# Side-chain replacements in an antibody Fv modelled against RidA

The target was the enamine deaminase RidA from Actinomycetota.

Target sequence: MVPFDFPGECSPNGYSNVVTIDSGARLVWTSGQVAAGPDGVVPSGWEEQTRQVFRNLGAALETAGASWEHVVKLTFYVVGTDELPVVRAVRDEFVNVAAPPTSTLIRVAGLLRPEFLLEVEAVAAL

Starting Fv, numbered sequentially along each chain: VH: EVQLVQSGAEVKKPGASVKVSCKASGYPNPYNQIHWVRQAPGQGLEWIGGILPGYGDTIYRRKFQGRVTMTADTSTSTVYMELSSLRSEDTAVYYCARQFTRSLGYWGQGTLVTVSS VL: DVQVTQSPSSLSASVGDRVTITCRSSQSSYDIDYGYGLSWYLHKPGKAPQLLIYIASYRHSGVPDRFSGSGSGTDFTLTISSLQPEDFATYYCMQYSDGEFTFGQGTKVEIK

Modelled complex:
């Protein structure tokens, strides 16, 4: 049982428009995650980078006792938009597609290093 | 790594039922949709239906409505497909597959169901 | 009901050949946010099907770059730029529409 609710219908884009969080919930913010794996390798390509970013997010959430079911917000920073269908496809491997987190996506001029295609941060409540 | 492991081969008589299981491992989220696809000997692939395991919502191809039931046990990360009133035409390899966007990205090894008198 | 037709139903080819398979559906699967619900699969006897291409043109992880997908509307193409020995198989397109999946009839690619 989670201390939040997504009122209304979810977007066809695979996100909820609004979340309400119960008073007293324990809130978790992650730092933005980039596609560097544990060995420092940055995979090429949008599918592989997005999967690595989401694995890194999962690991960060775990240190606070949270899992993907607790995530209430995702914020995406992407260097291009042509591959957004790929980003959404990989996101849906991790999130609850029937009750997805709220979401913001921003096209940026660049990330910390030129090989990074995206960065994602999460908020969770538990 | 995502793995879908199915139950073993089954031999059934016409009119019986068969229940095939599909256990998911390596999934970070058990609420992703699982679908069933079959291939009869000498035929192409045929979608049967799908289930959203965490909510139990199902959708079945019209041809199978009334004969197929899909269920899930989220505590064991297992989904089931039961096909009743079996005919010889139901002899096929049955696959489970996990949805990946609007496609089927991860597949079980297949379960042979043979229907013979 | 969505109807999905592949062409040809079979073909013979040699290693190194360029192979083209077409897929036509009775209605568009396009979604402004998710793209086309059109995907391509490779299937060999005794093995599970393998996703090659999703959203008409995106190569799934681990799929060699000789495979490419193209097309729009209701007409789509899978291309194998230089056929390899492991590519002799049956290929299927599949369309998603309103929660349902429809496979094409399949295209068997055989050694010449």
């Amino acid at each position: 049982m989670v201390p939040f609710d997504f009122p209304g219908e979810c977007s066809p884009n695979g996100y909820s428009n609004v979340v309400t969080i119960d008073s007293g919930a324990r809130l978790v913010w992650t730092s933005g995650q980039v596609a560097a794996g544990p060995d420092g390798v940055v995979p090429s390509g949008w599918e592989e980078q997005t999967r690595q970013v989401f694995r890194n997010l999962g690991a960060a959430l775990e240190t606070a006792g949270a899992s993907w079911e607790h995530v209430v917000k995702l914020t995406f920073y992407v260097v291009g938009t042509d591959e957004l269908p790929v980003v959404r496809a990989v996101r849906d491997e991790f999130v609850n597609v029937a009750a997805p987190p709220t979401s913001t996506l921003i096209r940026v001029a660049g990330l910390l290093r030129p090989e990074f295609l995206l960065e994602v941060e999460a908020v969770a409540a538990l | 790594e995502v793995q879908l492991v199915q139950s073993g081969a089954e031999v059934k008589k016409p009119g019986a039922s068969v229940k095939v299981s599909c256990k998911a491992s390596g999934y970070p989220n058990p609420y992703n949709q699982i679908h069933w696809v079959r291939q009869a000997p000498g035929q192409g692939l045929e979608w049967i239906g799908g289930i959203l395991p965490g909510y139990g919502d199902t959708i079945y191809r019209r041809k199978f409505q009334g004969r197929v039931t899909m269920t899930a046990d989220t505590s064991t990360s297992t989904v089931y497909m039961e096909l009743s009133s079996l005919r010889s035409e139901d002899t096929a390899v049955y696959y489970c597959a996990r949805q990946f966007t609007r496609s089927l990205g991860y597949w079980g090894q297949g379960t042979l169901v043979t229907v013979s008198s | 009901d969505v109807q999905v037709t592949q062409s040809p139903s079979s073909l013979s080819a040699s290693v190194g050949d360029r192979v083209t398979i077409t897929c036509r559906s009775s209605q568009s699967s396009y979604d402004i946010d998710y793209g086309y619900g059109l995907s391509w699969y490779l299937h060999k006897p005794g093995k599970a099907p393998q996703l090659l291409i999703y959203i008409a043109s995106y190569r799934h992880s681990g799929v060699p770059d000789r495979f490419s997908g193209s097309g729009s509307g209701t007409d789509f193409t899978l291309t194998i730029s230089s056929l390899q020995p492991e590519d002799f198989a049956t290929y299927y397109c599949m369309q998603y529409s309103d929660g349902e999946f429809t496979f094409g009839q399949g295209t068997k690619v055989e050694i010449k």

All structures and effects on binding were computed rather than measured, and are best read as plausible estimates.

## 1. VH Asn32→Glu

The replacement VH Asn32→Glu was a predicted downgrade to binding. In CDR-H1, the asparagine had formed a hydrogen bond to the backbone of Asp92, in a target helix, whereas the glutamate only grazed target Asp92 and Glu93. A carboxylate cannot donate a hydrogen bond as an amide can, and its charge was probably unwelcome beside these acids. The starting design was retained.

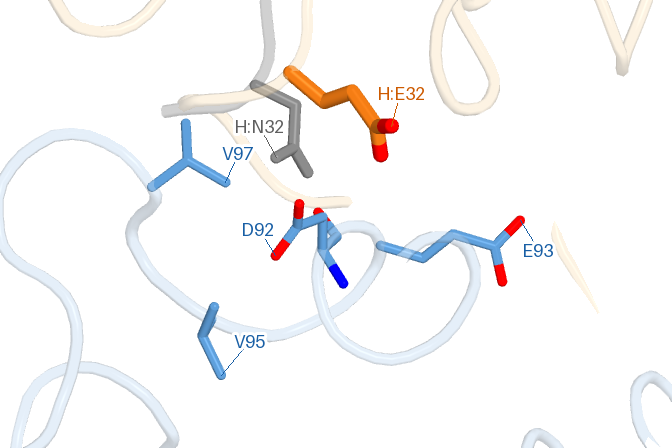
VH Asn32→Glu is shown with the old side chain in gray, the new one in orange, and target Asp92, Glu93, Val95 and Val97 in blue. Dashes in these pictures mark polar contacts in a single prediction; only those that persist from model to model count as bonds in the text.

## 2. VL Asp33→Gly and VL His60→Lys

Modelling VL Asp33→Gly with VL His60→Lys suggested far better binding. In CDR-L1, glycine gave up the aspartate's packing against target Asn13 but kept the backbone hydrogen bond to target Arg88. In CDR-L2, lysine turned the histidine's hydrogen bond with target Glu47 into a salt bridge, although it lay near the like charge of target Arg51.

Elsewhere, VH Tyr106 gained a hydrogen bond to target Arg51, VH Tyr27 met target Arg55, and VL Ile32 met target Pro12, while VL Tyr34 lost contacts with target Pro12 and Asn13. The salt bridge was a plausible contributor, but the round did not separate the two replacements. Both were carried forward.

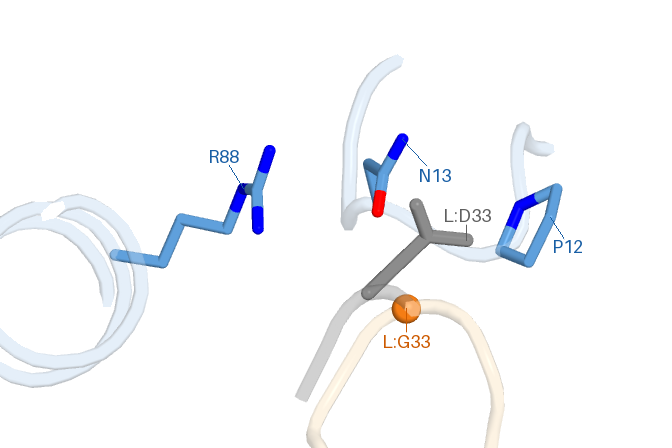
VL Asp33→Gly is shown with target Pro12, Asn13 and Arg88.

## 3. VH Tyr31→Phe and VL Ser61→Ala

Swapping in VH Tyr31→Phe and VL Ser61→Ala left predicted binding about equal to that of the best design so far. Each replacement removed a hydroxyl. VH Tyr31 had hydrogen-bonded to target Glu69 and rested against target Asn96, whereas phenylalanine made no lasting contact. VL Ala61 lost the serine's hydrogen bond to target Glu48, but preserved the backbone bond to target Glu47 and the packing against both glutamates. Neither hydroxyl appeared essential, and neither replacement was kept.

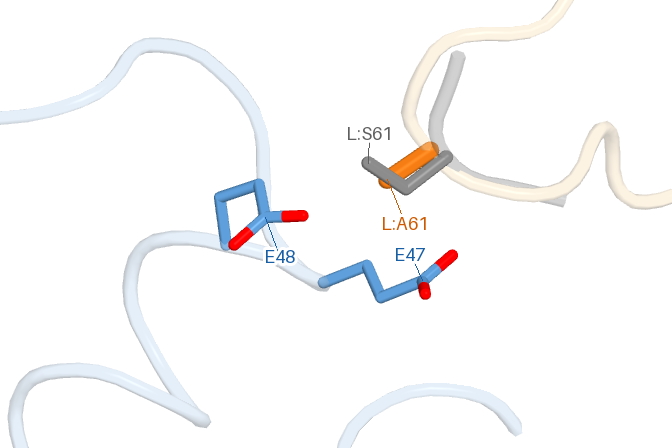
VL Ser61→Ala is shown with target Glu47 and Glu48.

## 4. VH Tyr106→Lys and VL Gly33→Asn

Together, VH Tyr106→Lys and VL Gly33→Asn amounted to a downgrade in computed binding. The CDR-H3 tyrosine had hydrogen-bonded to target Arg51 and Glu93 and lain against the latter, while lysine found no stable partner. VL Asn33 kept the backbone bond to target Arg88 and added packing and a hydrogen bond with target Asn13. Nearby, target Pro12 gained a backbone bond from VL Tyr34 and lost its contact with VL Ile32.

Losing the tyrosine may have outweighed these gains, although losing the glycine could also have mattered. The pair was discarded.

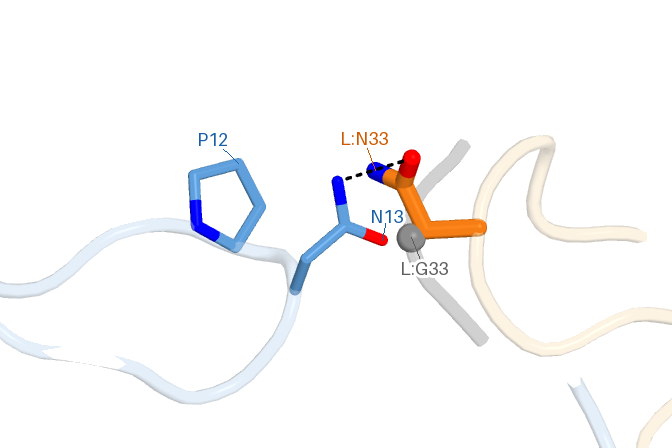
VL Gly33→Asn is shown with target Pro12 and Asn13.

## 5. VH Thr101→Gly

The prediction for VH Thr101→Gly pointed to better binding. Threonine had packed against Ala89 in a target helix, and glycine scarcely reached it. The gains lay elsewhere: VH Phe100 now contacted target Glu47, and VL Tyr34 packed against target Arg88 and hydrogen-bonded to target Arg91. In exchange, VH Tyr27, VL Ile32 and VL Tyr58 lost their packing with target Arg55, Pro12 and Pro85, respectively.

Removing a branched side chain from CDR-H3 probably let the surrounding residues settle more closely against the helix. This variant became the best design so far.

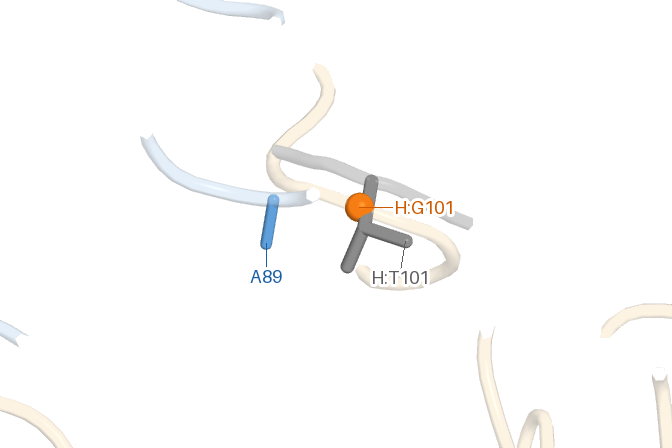
VH Thr101→Gly is shown with target Ala89.

## 6. VL Gly35→Leu

Introducing VL Gly35→Leu made the Fv a far weaker predicted binder. Both residues only brushed target Pro85, and VH Tyr27 gained packing with target Phe94, so the contacts did not explain the loss. Glycine may have allowed CDR-L1 a backbone shape that residues with side chains adopt poorly. It was retained.

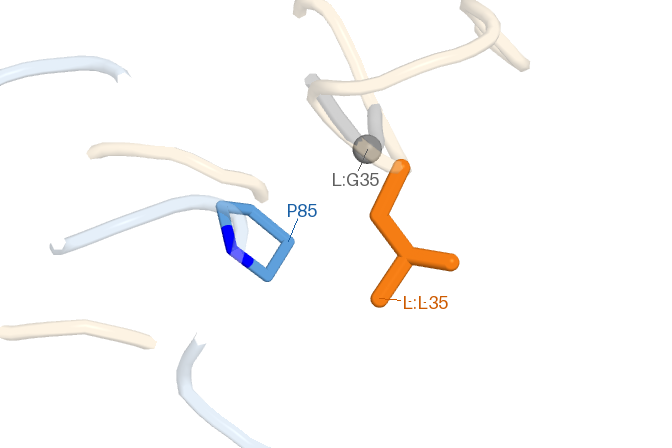
VL Gly35→Leu is shown with target Pro85.

## 7. VH Asn29→Ser

VH Asn29→Ser was a roughly neutral replacement for predicted binding. Serine preserved the packing of this CDR-H1 position against target Phe94 but lacked the asparagine's hydrogen bond to the backbone of target Val95. That bond therefore seemed to contribute little, perhaps because water could satisfy the same groups. The best design so far kept its asparagine.

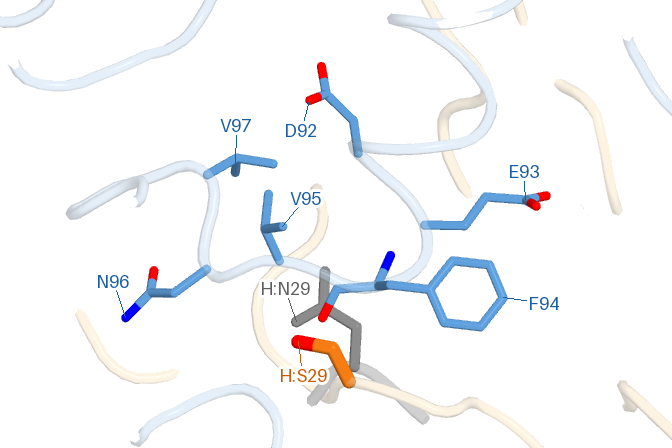
VH Asn29→Ser is shown with the target segment from Asp92 to Val97.

## 8. VH Phe100→Met

Modelling VH Phe100→Met suggested poorer binding. The CDR-H3 ring had lain against target Glu47, Ala89, Val90 and Glu93, all helical residues, and methionine retained only Glu47. VH Asn29 and VH Asn32 also lost their bonds to the target backbone at Val95 and Asp92, although VH Pro28 gained contact with target Trp68. Hydrophobic character alone was apparently insufficient, since a flexible chain did not cover the surface as the broad, rigid ring had. Phenylalanine stayed.

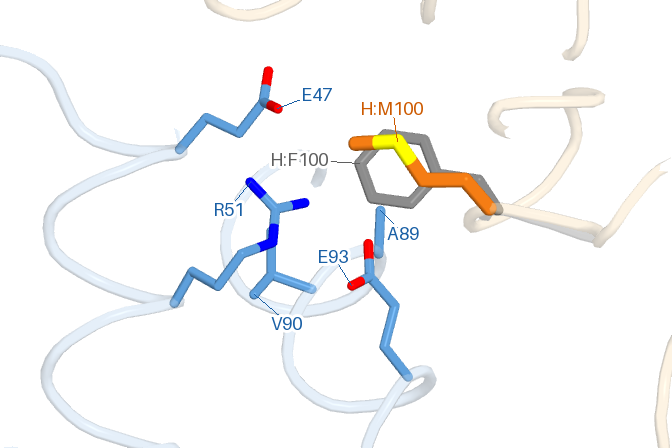
VH Phe100→Met is shown with target Glu47, Arg51, Ala89, Val90 and Glu93.

## 9. VH Phe100→Arg and VH Gly101→Tyr

Swapping in VH Phe100→Arg and VH Gly101→Tyr left a binder expected to be far weaker. The variant could not be placed reliably on the target, so its contacts were unknown. In the earlier arrangement, arginine would have brought a charge to the nonpolar target residues Ala89 and Val90, and tyrosine would have added bulk where glycine had skimmed Ala89. Either could have been disruptive, and neither was kept.

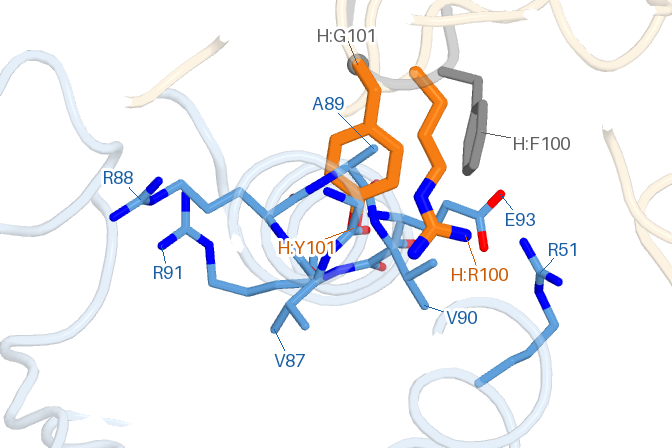
The variant with VH Phe100→Arg and VH Gly101→Tyr is laid onto the earlier design's pose, beside target Arg51, Val86 to Arg91, and Glu93.

## 10. VH Gly101→Ile

VH Gly101→Ile was a large downgrade to predicted binding. Glycine had made only glancing contact with target Ala89, and with isoleucine no dependable arrangement of the complex emerged. Like threonine, isoleucine branches close to the backbone, but it is larger. The result fitted the inference that there was little room against the target helix, even for a hydrophobic group. Glycine remained in place.

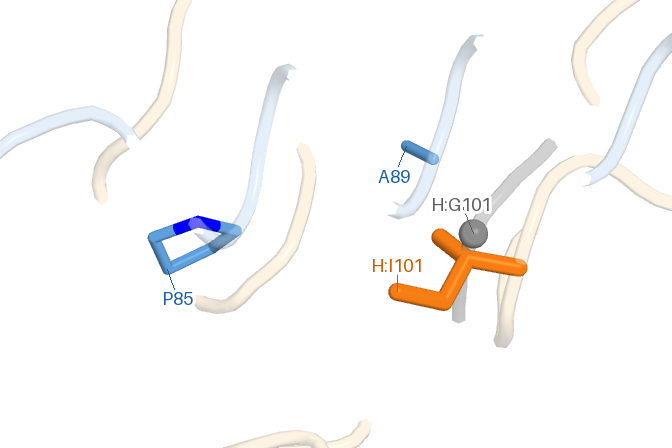
VH Gly101→Ile is shown with target Ala89.

## 11. VL Lys60→Asn

The calculation for VL Lys60→Asn indicated far poorer binding. Lysine had packed against target Glu47 and formed a salt bridge with it, whereas the asparagine variant's position was too uncertain for contacts to be assigned. A shorter, neutral side chain could not supply that charge pairing, which presumably outweighed any repulsion from target Arg51. Lysine was kept.

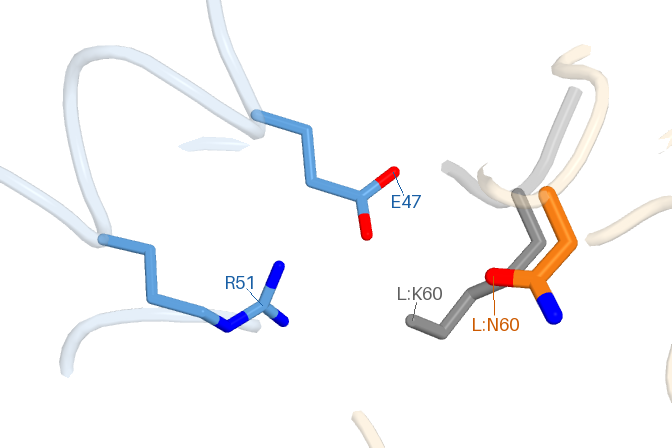
VL Lys60→Asn is shown with target Glu47 and Arg51.

## 12. VH Gly101→Ala

Introducing VH Gly101→Ala left the Fv a weaker binder in the prediction. Alanine, like glycine, hardly touched target Ala89. However, VL Tyr34 lost its hydrogen bond and packing with target Asp92, and VL Ile55 lost contact with target Val86. Even a methyl group seemed enough to alter the loop or the seating of the Fv, although the penalty was smaller than with isoleucine. The replacement was dropped.

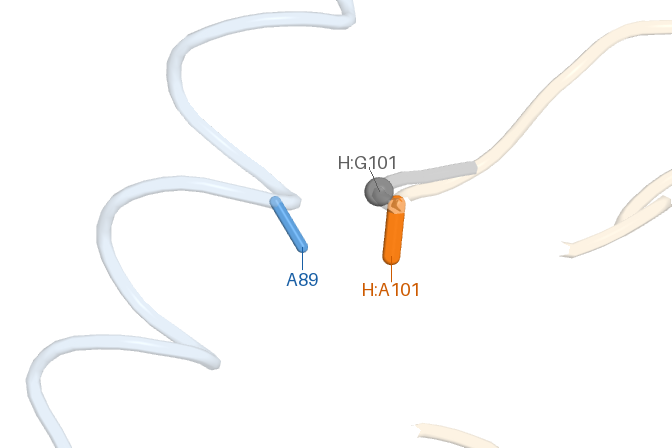
VH Gly101→Ala is shown with target Ala89.

## 13. VH Tyr27→Glu and VH Gln33→Phe

The combination of VH Tyr27→Glu and VH Gln33→Phe was an upgrade to modelled binding. Neither original CDR-H1 residue had held a consistent target contact in the best design so far. Glutamate now formed a salt bridge with Arg55 in a target helix, and phenylalanine packed against Val97 in a target loop, which VH Asn32 also came to touch. Each new side chain suited its partner, one by charge and the other by hydrophobicity, but their contributions were not separated. Both were carried forward.

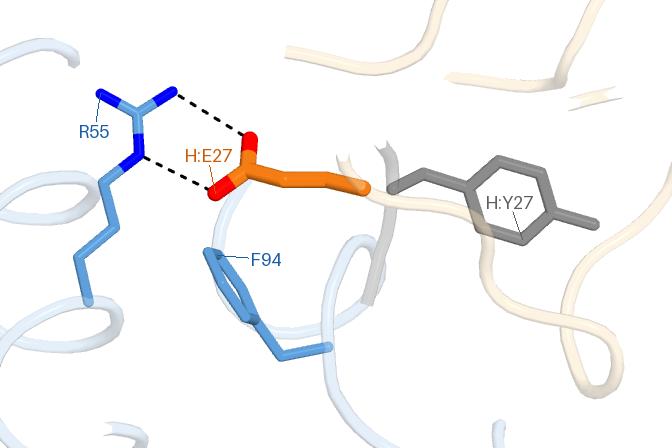
VH Tyr27→Glu is shown with target Arg55 and Phe94.

## 14. VL Gly35→Ala

Modelling VL Gly35→Ala suggested far poorer binding. Glycine had lightly touched target Pro85, whereas alanine held no persistent contact. Although VL Tyr36 gained packing against that proline, VL Gly33 lost its backbone hydrogen bonds to target Asn13 and Arg88, and VL Tyr34 no longer lay against target Arg88. Because alanine and leucine both fared badly, CDR-L1 probably depended on the backbone freedom of glycine. The replacement was rejected.

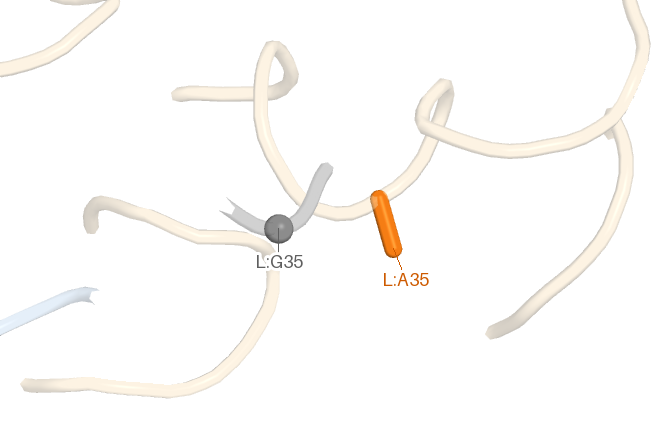
VL Gly35→Ala is shown with the old binder laid onto the new pose.

## The final design and the target's preferences

The best design overall came from round 13 and was predicted to bind far better than the start. It carried VH Tyr27→Glu, VH Gln33→Phe, VH Thr101→Gly, VL Asp33→Gly and VL His60→Lys, and its interface was modelled with confidence.

Final sequence: VH: EVQLVQSGAEVKKPGASVKVSCKASGEPNPYNFIHWVRQAPGQGLEWIGGILPGYGDTIYRRKFQGRVTMTADTSTSTVYMELSSLRSEDTAVYYCARQFGRSLGYWGQGTLVTVSS VL: DVQVTQSPSSLSASVGDRVTITCRSSQSSYDIGYGYGLSWYLHKPGKAPQLLIYIASYRKSGVPDRFSGSGSGTDFTLTISSLQPEDFATYYCMQYSDGEFTFGQGTKVEIK

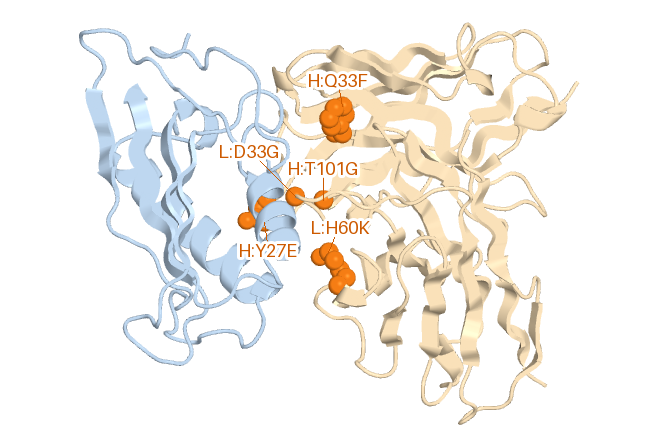
The final complex is shown with the target in pale blue, the binder in pale orange, and side chains that differ from the start as orange spheres.

The predictions favored an aromatic ring at VH 100, spanning target Glu47, Ala89, Val90 and Glu93, with glycine beside it at VH 101. They also favored a long, positive side chain at VL 60 to pair with target Glu47, and glycine at VL 35, apparently to hold CDR-L1 against target Arg88. Support for VH Glu27 opposite target Arg55, VH Phe33 against target Val97, VH Tyr106 bridging target Arg51 and Glu93, and VL Gly33 came only from paired replacements. VL Tyr34, Tyr54, Ile55 and Tyr58, along with VH Tyr55, also lined the interface but were never varied.

The modelled interface tolerated serine at VH 29 and the joint loss of hydroxyls at VH 31 and VL 61. The predictions argued against an acid in place of VH Asn32, methionine in place of VH Phe100, a short neutral residue at VL 60, and every side chain tried at VH 101 or VL 35, even though the glycines there made almost no contact with the target.